Side-chain swaps in a minibinder against a thioester dehydrase

The target is a thioester dehydrase from Gammaproteobacteria.

Target sequence: MTAVRWTTLPIEQRRSEHGLELVCHWQIPEHLAYFRGHFTQTPIVPGVALTHWAIRTSCEHFDQAPHVASIANLKFHHVLTPHDEVTLTLQHNPEAGSTRFRYAQGERTYASGRINWR

Starting binder sequence: MRRRGAFTGEEEAEILLLIIKSLARHAYKIAGGNPEMYKEFMGAAFEYIESLEQLSEEEKKRLAKIFVKEAEKR

Predicted starting complex, target first:
């Protein structure tokens, strides 16, 4: 089974009063491999995947070691499905040792949370 | 850093464990109390974990057991 790959375009980086902000524009891949086995034909992006991708993206772009202490304020308001276009916003505060993530399209928030690093 | 993409299987498993624990606390709430939505949510999570080529089969089995255990606490 082959993992589905995300496409990240375009990427914007900004400075803020509290650290660095990264804005990624993503389109959910058509071929996320959902082997659910027993109901619904409508594929959804799992919350585990969204959170994992936010952590990996943070480590790659903020040069953050992959040692997570906790994940806080984890919320999933709306489902994401293949072909959805979404913006991932990461707000990294090295003094606080945290990165906030938000998946959104316009004013609709799909998912959000805070990664606390060790 | 130069270690881009250099997560060990253990580091990856540790991160996923934390995600699973955080997610399991809210899994039923996320489904809105709907049993069929809950089963779909859990199934999709298992499929994602199984798709990760950087994890060994042993690590995948361990995470799956923990996920079930954590979800059953709710």
């Amino acid at each position: 089974m082959t993992a589905v790959r995300w496409t990240t375009l375009p990427i914007e980086q900004r400075r803020s009063e509290h650290g660095l902000e990264l804005v990624c524009h993503w389109q959910i891949p058509e071929h996320l491999a959902y082997f659910r086995g027993h109901f619904t034909q409508t594929p959804i992006v799992p919350g585990v995947a969204l959170t994992h991708w936010a952590i990996r993206t943070s480590c790659e772009h903020f040069d953050q070691a992959p040692h997570v202490a906790s994940i806080a304020n984890l919320k999933f308001h709306h489902v994401l499905t293949p072909h959805d276009e979404v913006t991932l916003t990461l707000q990294h505060n090295p003094e606080a040792g945290s990165t906030r993530f938000r998946y959104a399209q316009g004013e609709r928030t799909y998912a959000s949370g805070r990664i606390n690093w060790r | 850093m130069r270690r881009r993409g250099a997560f060990t299987g253990e580091e990856e498993a540790e991160i996923l464990l934390l995600i699973i624990k955080s997610l399991a606390r809210h899994a039923y709430k996320i489904a809105g109390g709907n049993p069929e939505m809950y089963k779909e949510f859990m199934g999709a999570a298992f499929e994602y974990i199984e798709s990760l080529e950087q994890l060994s089969e042993e690590e995948k089995k361990r995470l799956a057991k923990i996920f079930v255990k954590e979800a059953e606490k709710r």

All structures and binding outcomes described here come from computation, and none has been measured.

Step 1. Leu18Val, in the binder's first helix, is predicted to stabilize the complex relative to the starting design. Leucine rests against target Val68, whereas valine also meets target Ser70 and Ile71. The shorter, beta-branched side chain probably fits more snugly against this strand. The variant becomes the running best.

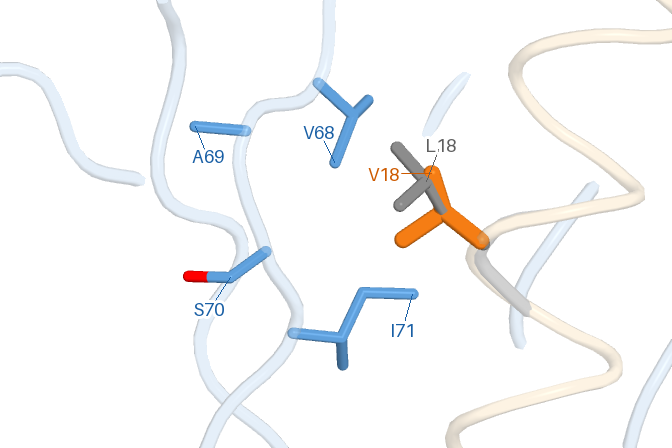
Leu18Val beside target Val68, Ser70 and Ile71, with the old side chain in gray, the new one in orange and target residues in blue. Throughout, dashed lines are the polar contacts of just the one model drawn; some don't hold up in repeat predictions, and the text doesn't count them.

Step 2. Phe7Lys/Glu47Gln/Tyr48Phe/Gln54Tyr scores far below the running best and is discarded. Binder Lys7 loses the packing that the loop phenylalanine makes with target Arg56, Cys59 and Pro66. In the binder's third helix, Phe48 stays in contact but lacks the hydroxyl for hydrogen bonding to target His52 and Trp53. Binder Gln47 adds a contact with target Tyr34, and binder Tyr54 finds no lasting partner. The losses at positions 7 and 48 are plausible causes, although neither is isolated.

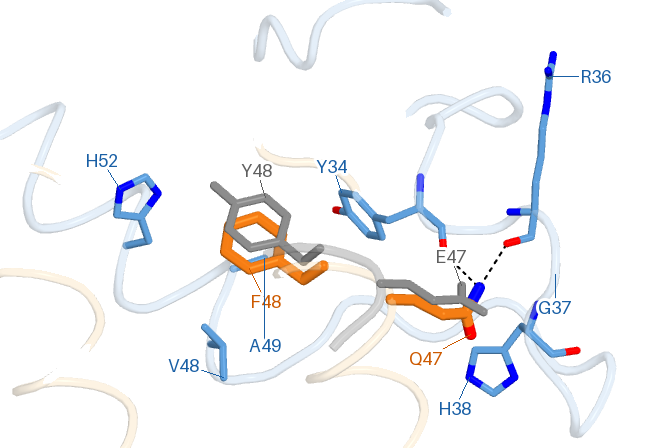
Tyr48Phe and Glu47Gln with target Tyr34, His38, Val48, Ala49 and His52.

Step 3. Glu14Asp, in the first helix, scores level with the running best and is not kept. Glutamate forms a salt bridge with target Arg118 that the shorter aspartate does not maintain, which suggests that this charge pair contributes little.

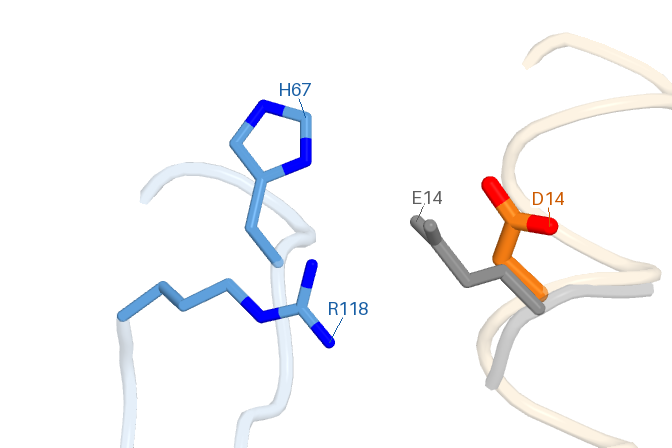
Glu14Asp with target His67 and Arg118.

Step 4. With Ala45Asn, in the third helix, the binder is predicted to bind more tightly. Alanine only lies against target Val48. Asparagine keeps that contact, reaches target Pro46 and hydrogen bonds to the backbone of target Gly47 and Val48. Its small amide appears to satisfy main-chain polar groups in an otherwise nonpolar patch. Elsewhere, the backbone of binder Gly5 gains a hydrogen bond to target Arg56, and binder Phe67 meets target Val48. The swap is carried forward.

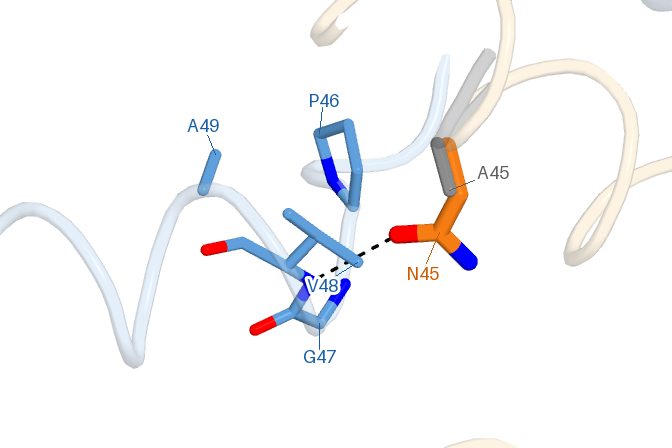
Ala45Asn with target Pro46, Gly47, Val48 and Ala49.

Step 5. Ile49Val, in the third helix, is expected to hurt, and isoleucine stays. Both side chains only graze target Val48, so direct contacts do not explain the result. The effect may be indirect: binder Ile30, Ala44 and Tyr48 lose packing against target Phe76, Pro46 and Trp53, respectively, while binder His26 picks up target Phe76 and the backbone of target Leu74.

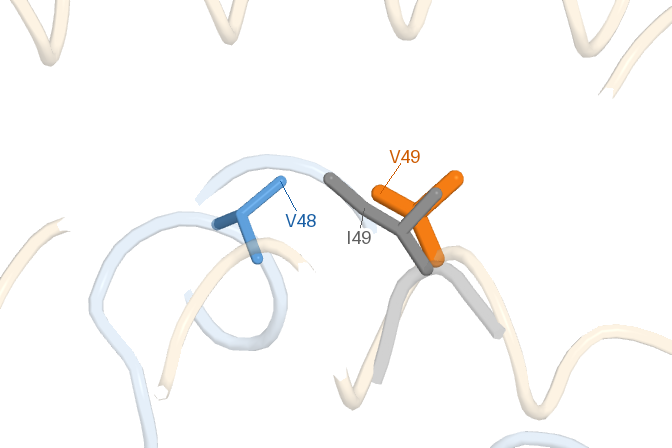
Ile49Val with target Val48.

Step 6. Ile30Leu, in the second helix, leaves predicted binding essentially unchanged and is not adopted here. Either isomer offers a nonpolar surface to the ring of target Phe76. Binder Glu53 gains a contact with target Met1 and binder Gly5 loses its hydrogen bond, with no evident net effect.

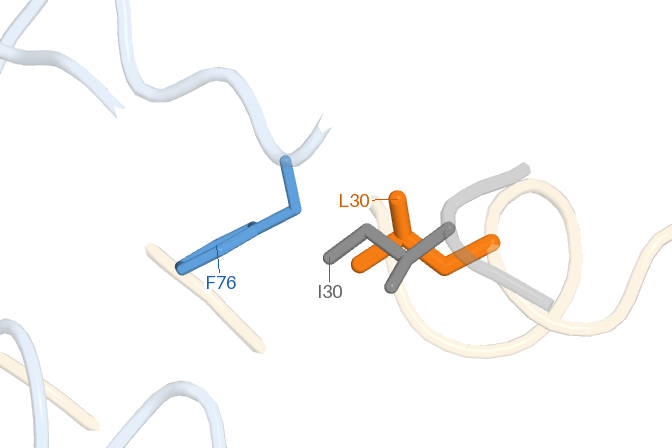
Ile30Leu with target Phe76.

Step 7. Leu16Lys, in the first helix, is predicted to destabilize the complex severely and is rejected. Leucine only brushes target Val48 and His52. Lysine settles against that histidine, while binder Tyr48 loses its packing on target His52 and Trp53 and its hydrogen bond to the latter. A charged side chain here seems to disrupt the neighboring tyrosine's site, so a residue with little direct contact can still matter.

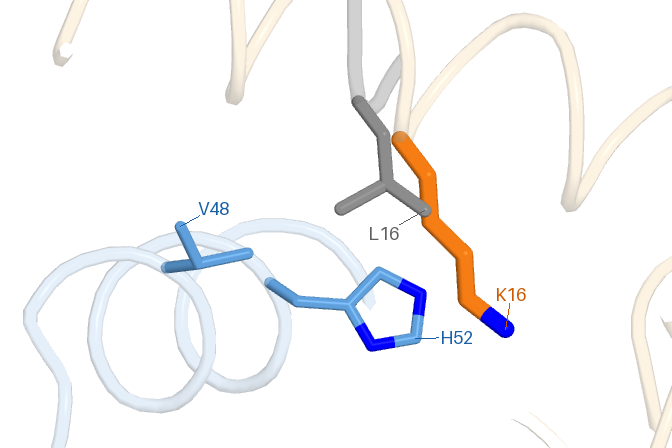
Leu16Lys with target Val48 and His52.

Step 8. Ile30Leu/Met37Leu/Gly43Pro/Tyr48Gln scores far below the running best and is dropped. The binder cannot be placed reliably on the target, so its new contacts are unknown. Beforehand, binder Met37 and Gly43 make no lasting contact, whereas binder Tyr48 lies across target Pro46, Val48, Ala49, His52 and Trp53. Removing that ring and putting proline inside the third helix are both likely liabilities, but their effects cannot be separated. Ile30Leu alone is neutral in step 6.

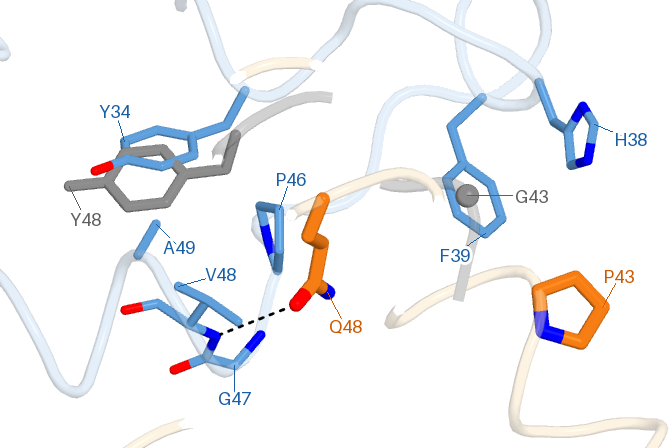
Tyr48Gln and Gly43Pro with target Tyr34, Phe39, Pro46 and Val48.

Step 9. Arg3Lys/Arg4Lys/Leu23Ile/Ile49Met is expected neither to help nor to hurt, and the running best stands. The lysines in the binder's opening loop give up marginal contacts with target Glu60, and binder Gly5 loses its hydrogen bond. Binder Ile23 covers target Gly47, Val48, Leu74 and Phe76 as leucine does, and binder Met49 still skims target Val48. Taken with step 5, this hints that position 49 needs more bulk than valine supplies.

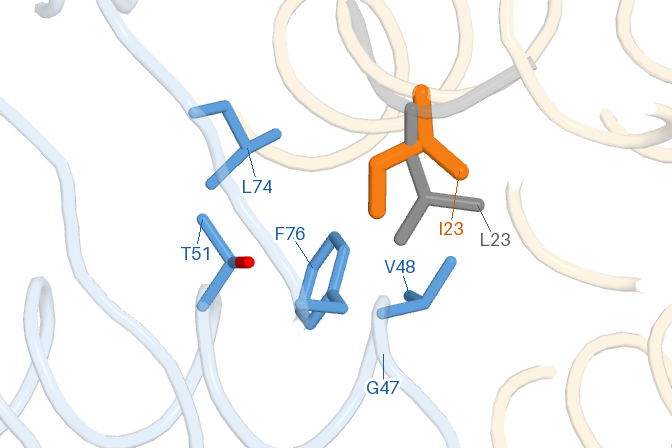
Leu23Ile with target Gly47, Val48, Leu74 and Phe76.

Step 10. Arg4Glu scores about the same as the running best and is set aside. The loop arginine makes glancing contact with target Glu60, and glutamate has no steady partner. Tolerance of a reversed charge implies that any attraction here is minor.

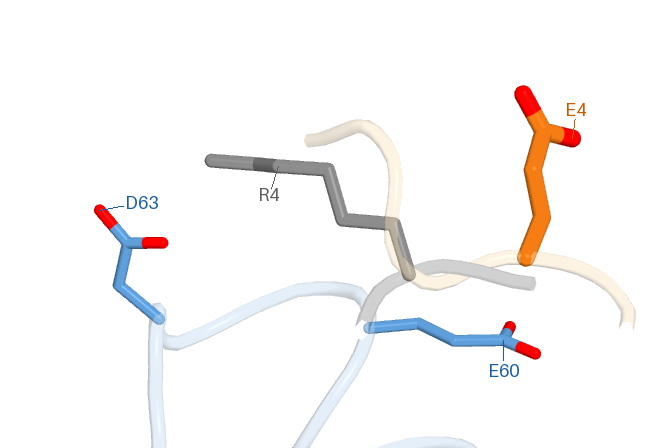
Arg4Glu with target Glu60 and Asp63.

Step 11. Glu12Ala/Ile30Leu/Glu40Arg/Glu47Ala scores above the running best, and all four swaps are carried forward. In the third helix, binder Glu40 touches only target Thr40. Arginine instead lies along target Gln41 and Ile44 and hydrogen bonds to Gln41 and the Thr42 backbone, a role suited to its long chain and hydrogen-donating tip. Binder Ala47 settles on target Tyr34, which glutamate only brushes, binder Ala44 gains target Ile44, and binder Leu30 stays on target Phe76. Binder Ala12 gives up a hydrogen bond to target His52 and a salt bridge to target Arg56, and binder Gly5 loses its hydrogen bond. The closer fit along the third helix may outweigh these losses, but no single swap can be credited.

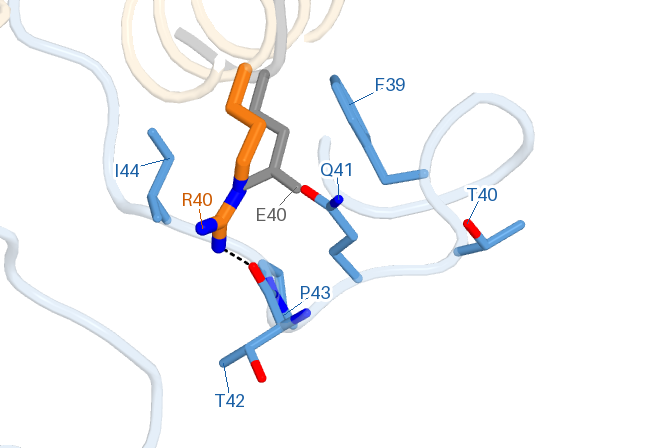
Glu40Arg with target Thr40, Gln41, Thr42 and Ile44.

Step 12. Ala6Ser makes no appreciable difference to predicted stability and is not retained. Neither residue engages the target from this loop position. Binder Asn45 loses its hydrogen bond to the backbone of target Gly47, apparently at little cost.

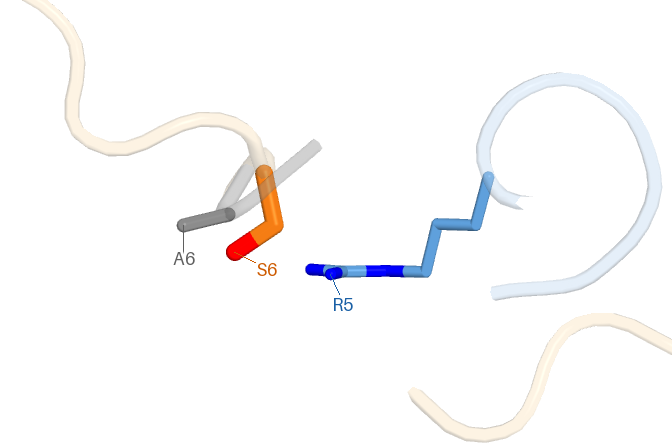
Ala6Ser with target Arg5.

Step 13. The Ile19Ala variant is predicted to bind far more weakly and is discarded. From the first helix, isoleucine fits among target Val48, Thr51, His52, Ile55 and Ile71, of which alanine reaches only Thr51. Binder Ser22 also loses target Ile71, while binder Glu50 gains target Arg36. The truncation probably leaves a cavity in the hydrophobic center of the interface.

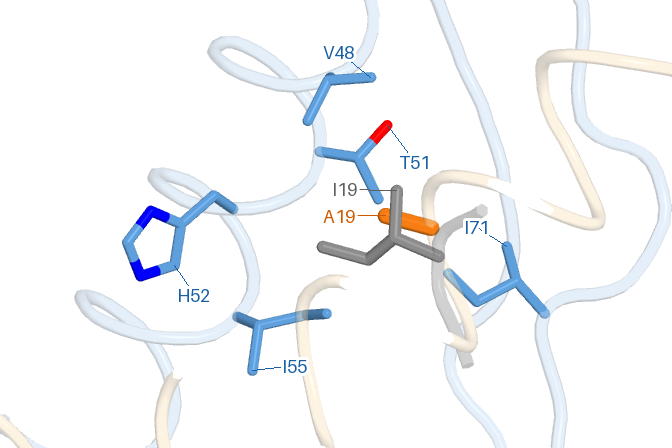
Ile19Ala with target Val48, Thr51, His52, Ile55 and Ile71.

Step 14. Leu52Val, in a binder loop, scores on a par with the running best, which is unchanged. Leucine leans on target His52 and the shorter valine does not, so this contact appears dispensable.

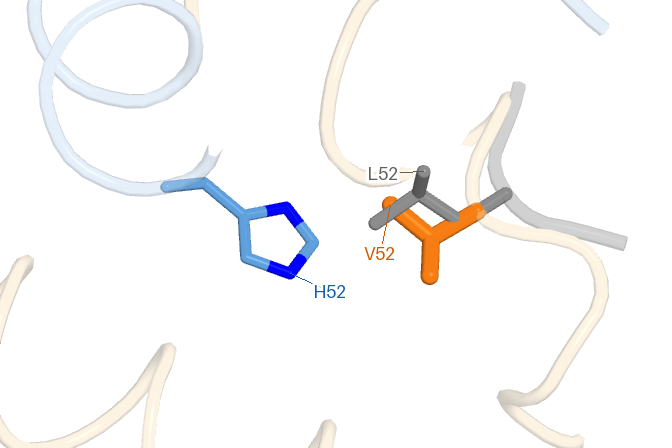
Leu52Val with target His52.

Step 15. Leu23Ile, now on its own, is predicted to be neutral and is not kept. This first-helix position retains target Gly47, Val48 and Phe76 and adds target Leu74, while binder Arg40 loses its packing against target Gln41. As in step 9, the nonpolar patch seems to accept either isomer.

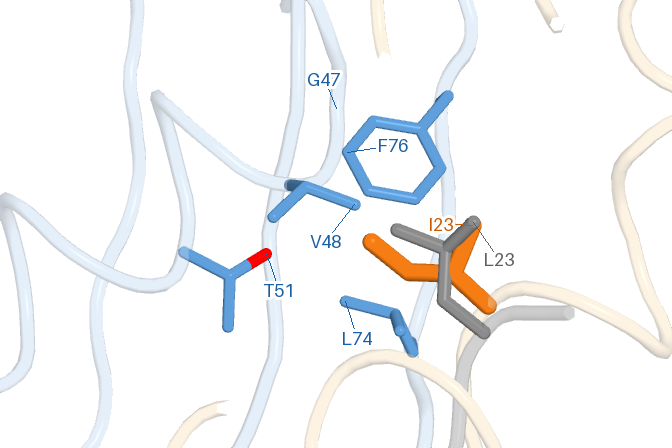
Leu23Ile with target Gly47, Val48, Thr51, Leu74 and Phe76.

Step 16. Ser22Thr, in the first helix, is expected to leave binding much as it is, and serine stays. Threonine keeps the contact with target Ile71 and, with its extra methyl group, also reaches target Leu74, while binder Asn45 slips off target Pro46. The gain and loss may offset each other.

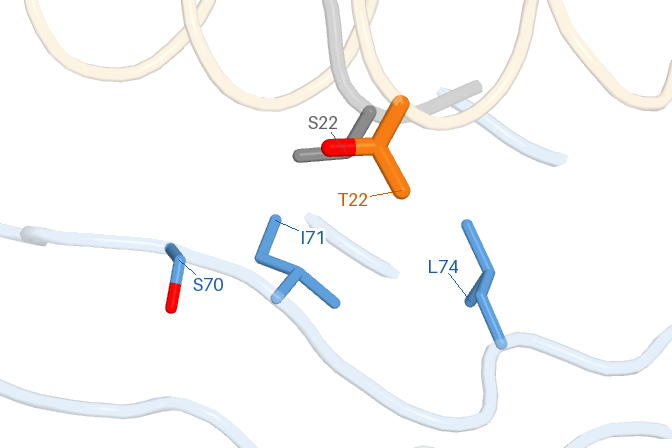
Ser22Thr with target Ser70, Ile71 and Leu74.

The best design overall comes from step 11 and carries Glu12Ala/Leu18Val/Ile30Leu/Glu40Arg/Ala45Asn/Glu47Ala. It scores far above the starting design, and its interface is predicted with confidence.

Final binder sequence: MRRRGAFTGEEAAEILLVIIKSLARHAYKLAGGNPEMYKRFMGANFAYIESLEQLSEEEKKRLAKIFVKEAEKR

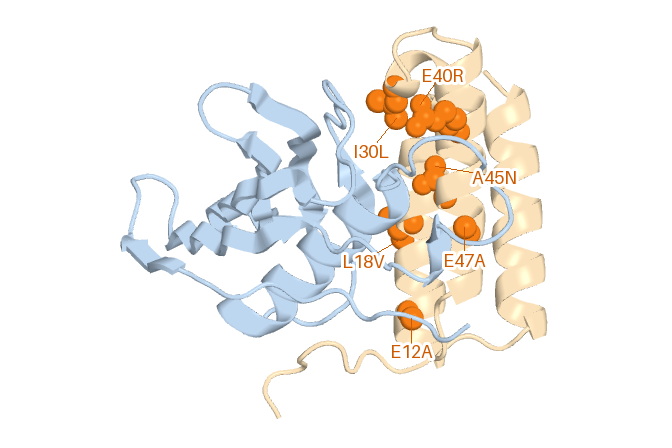
The final complex, with the target in pale blue, the binder in pale orange and side chains that differ from the start as orange spheres.

The predictions favor a binder whose first and third helices carry the interface. The first needs a bulky aliphatic residue at position 19, among target Val48, Ile55 and Ile71, and does better with compact valine than leucine at position 18. Leucine and isoleucine serve equally at positions 23 and 30, against target Phe76. On the third helix, the predictions favor asparagine at position 45, bonded to the target backbone at Gly47 and Val48. Evidence from combined swaps only also supports keeping tyrosine at position 48 beside target His52 and phenylalanine at loop position 7, and pairing arginine at position 40 with alanines at 12 and 47.

The predictions disfavor shrinking binder Ile19 or Ile49, putting lysine at position 16 and, less certainly, placing proline in the third helix. They are largely indifferent to the swaps tried at binder positions 3, 4, 6, 14, 22 and 52, which suggests that nonpolar fit and well-placed hydrogen bonds matter more to this target than peripheral charge pairs.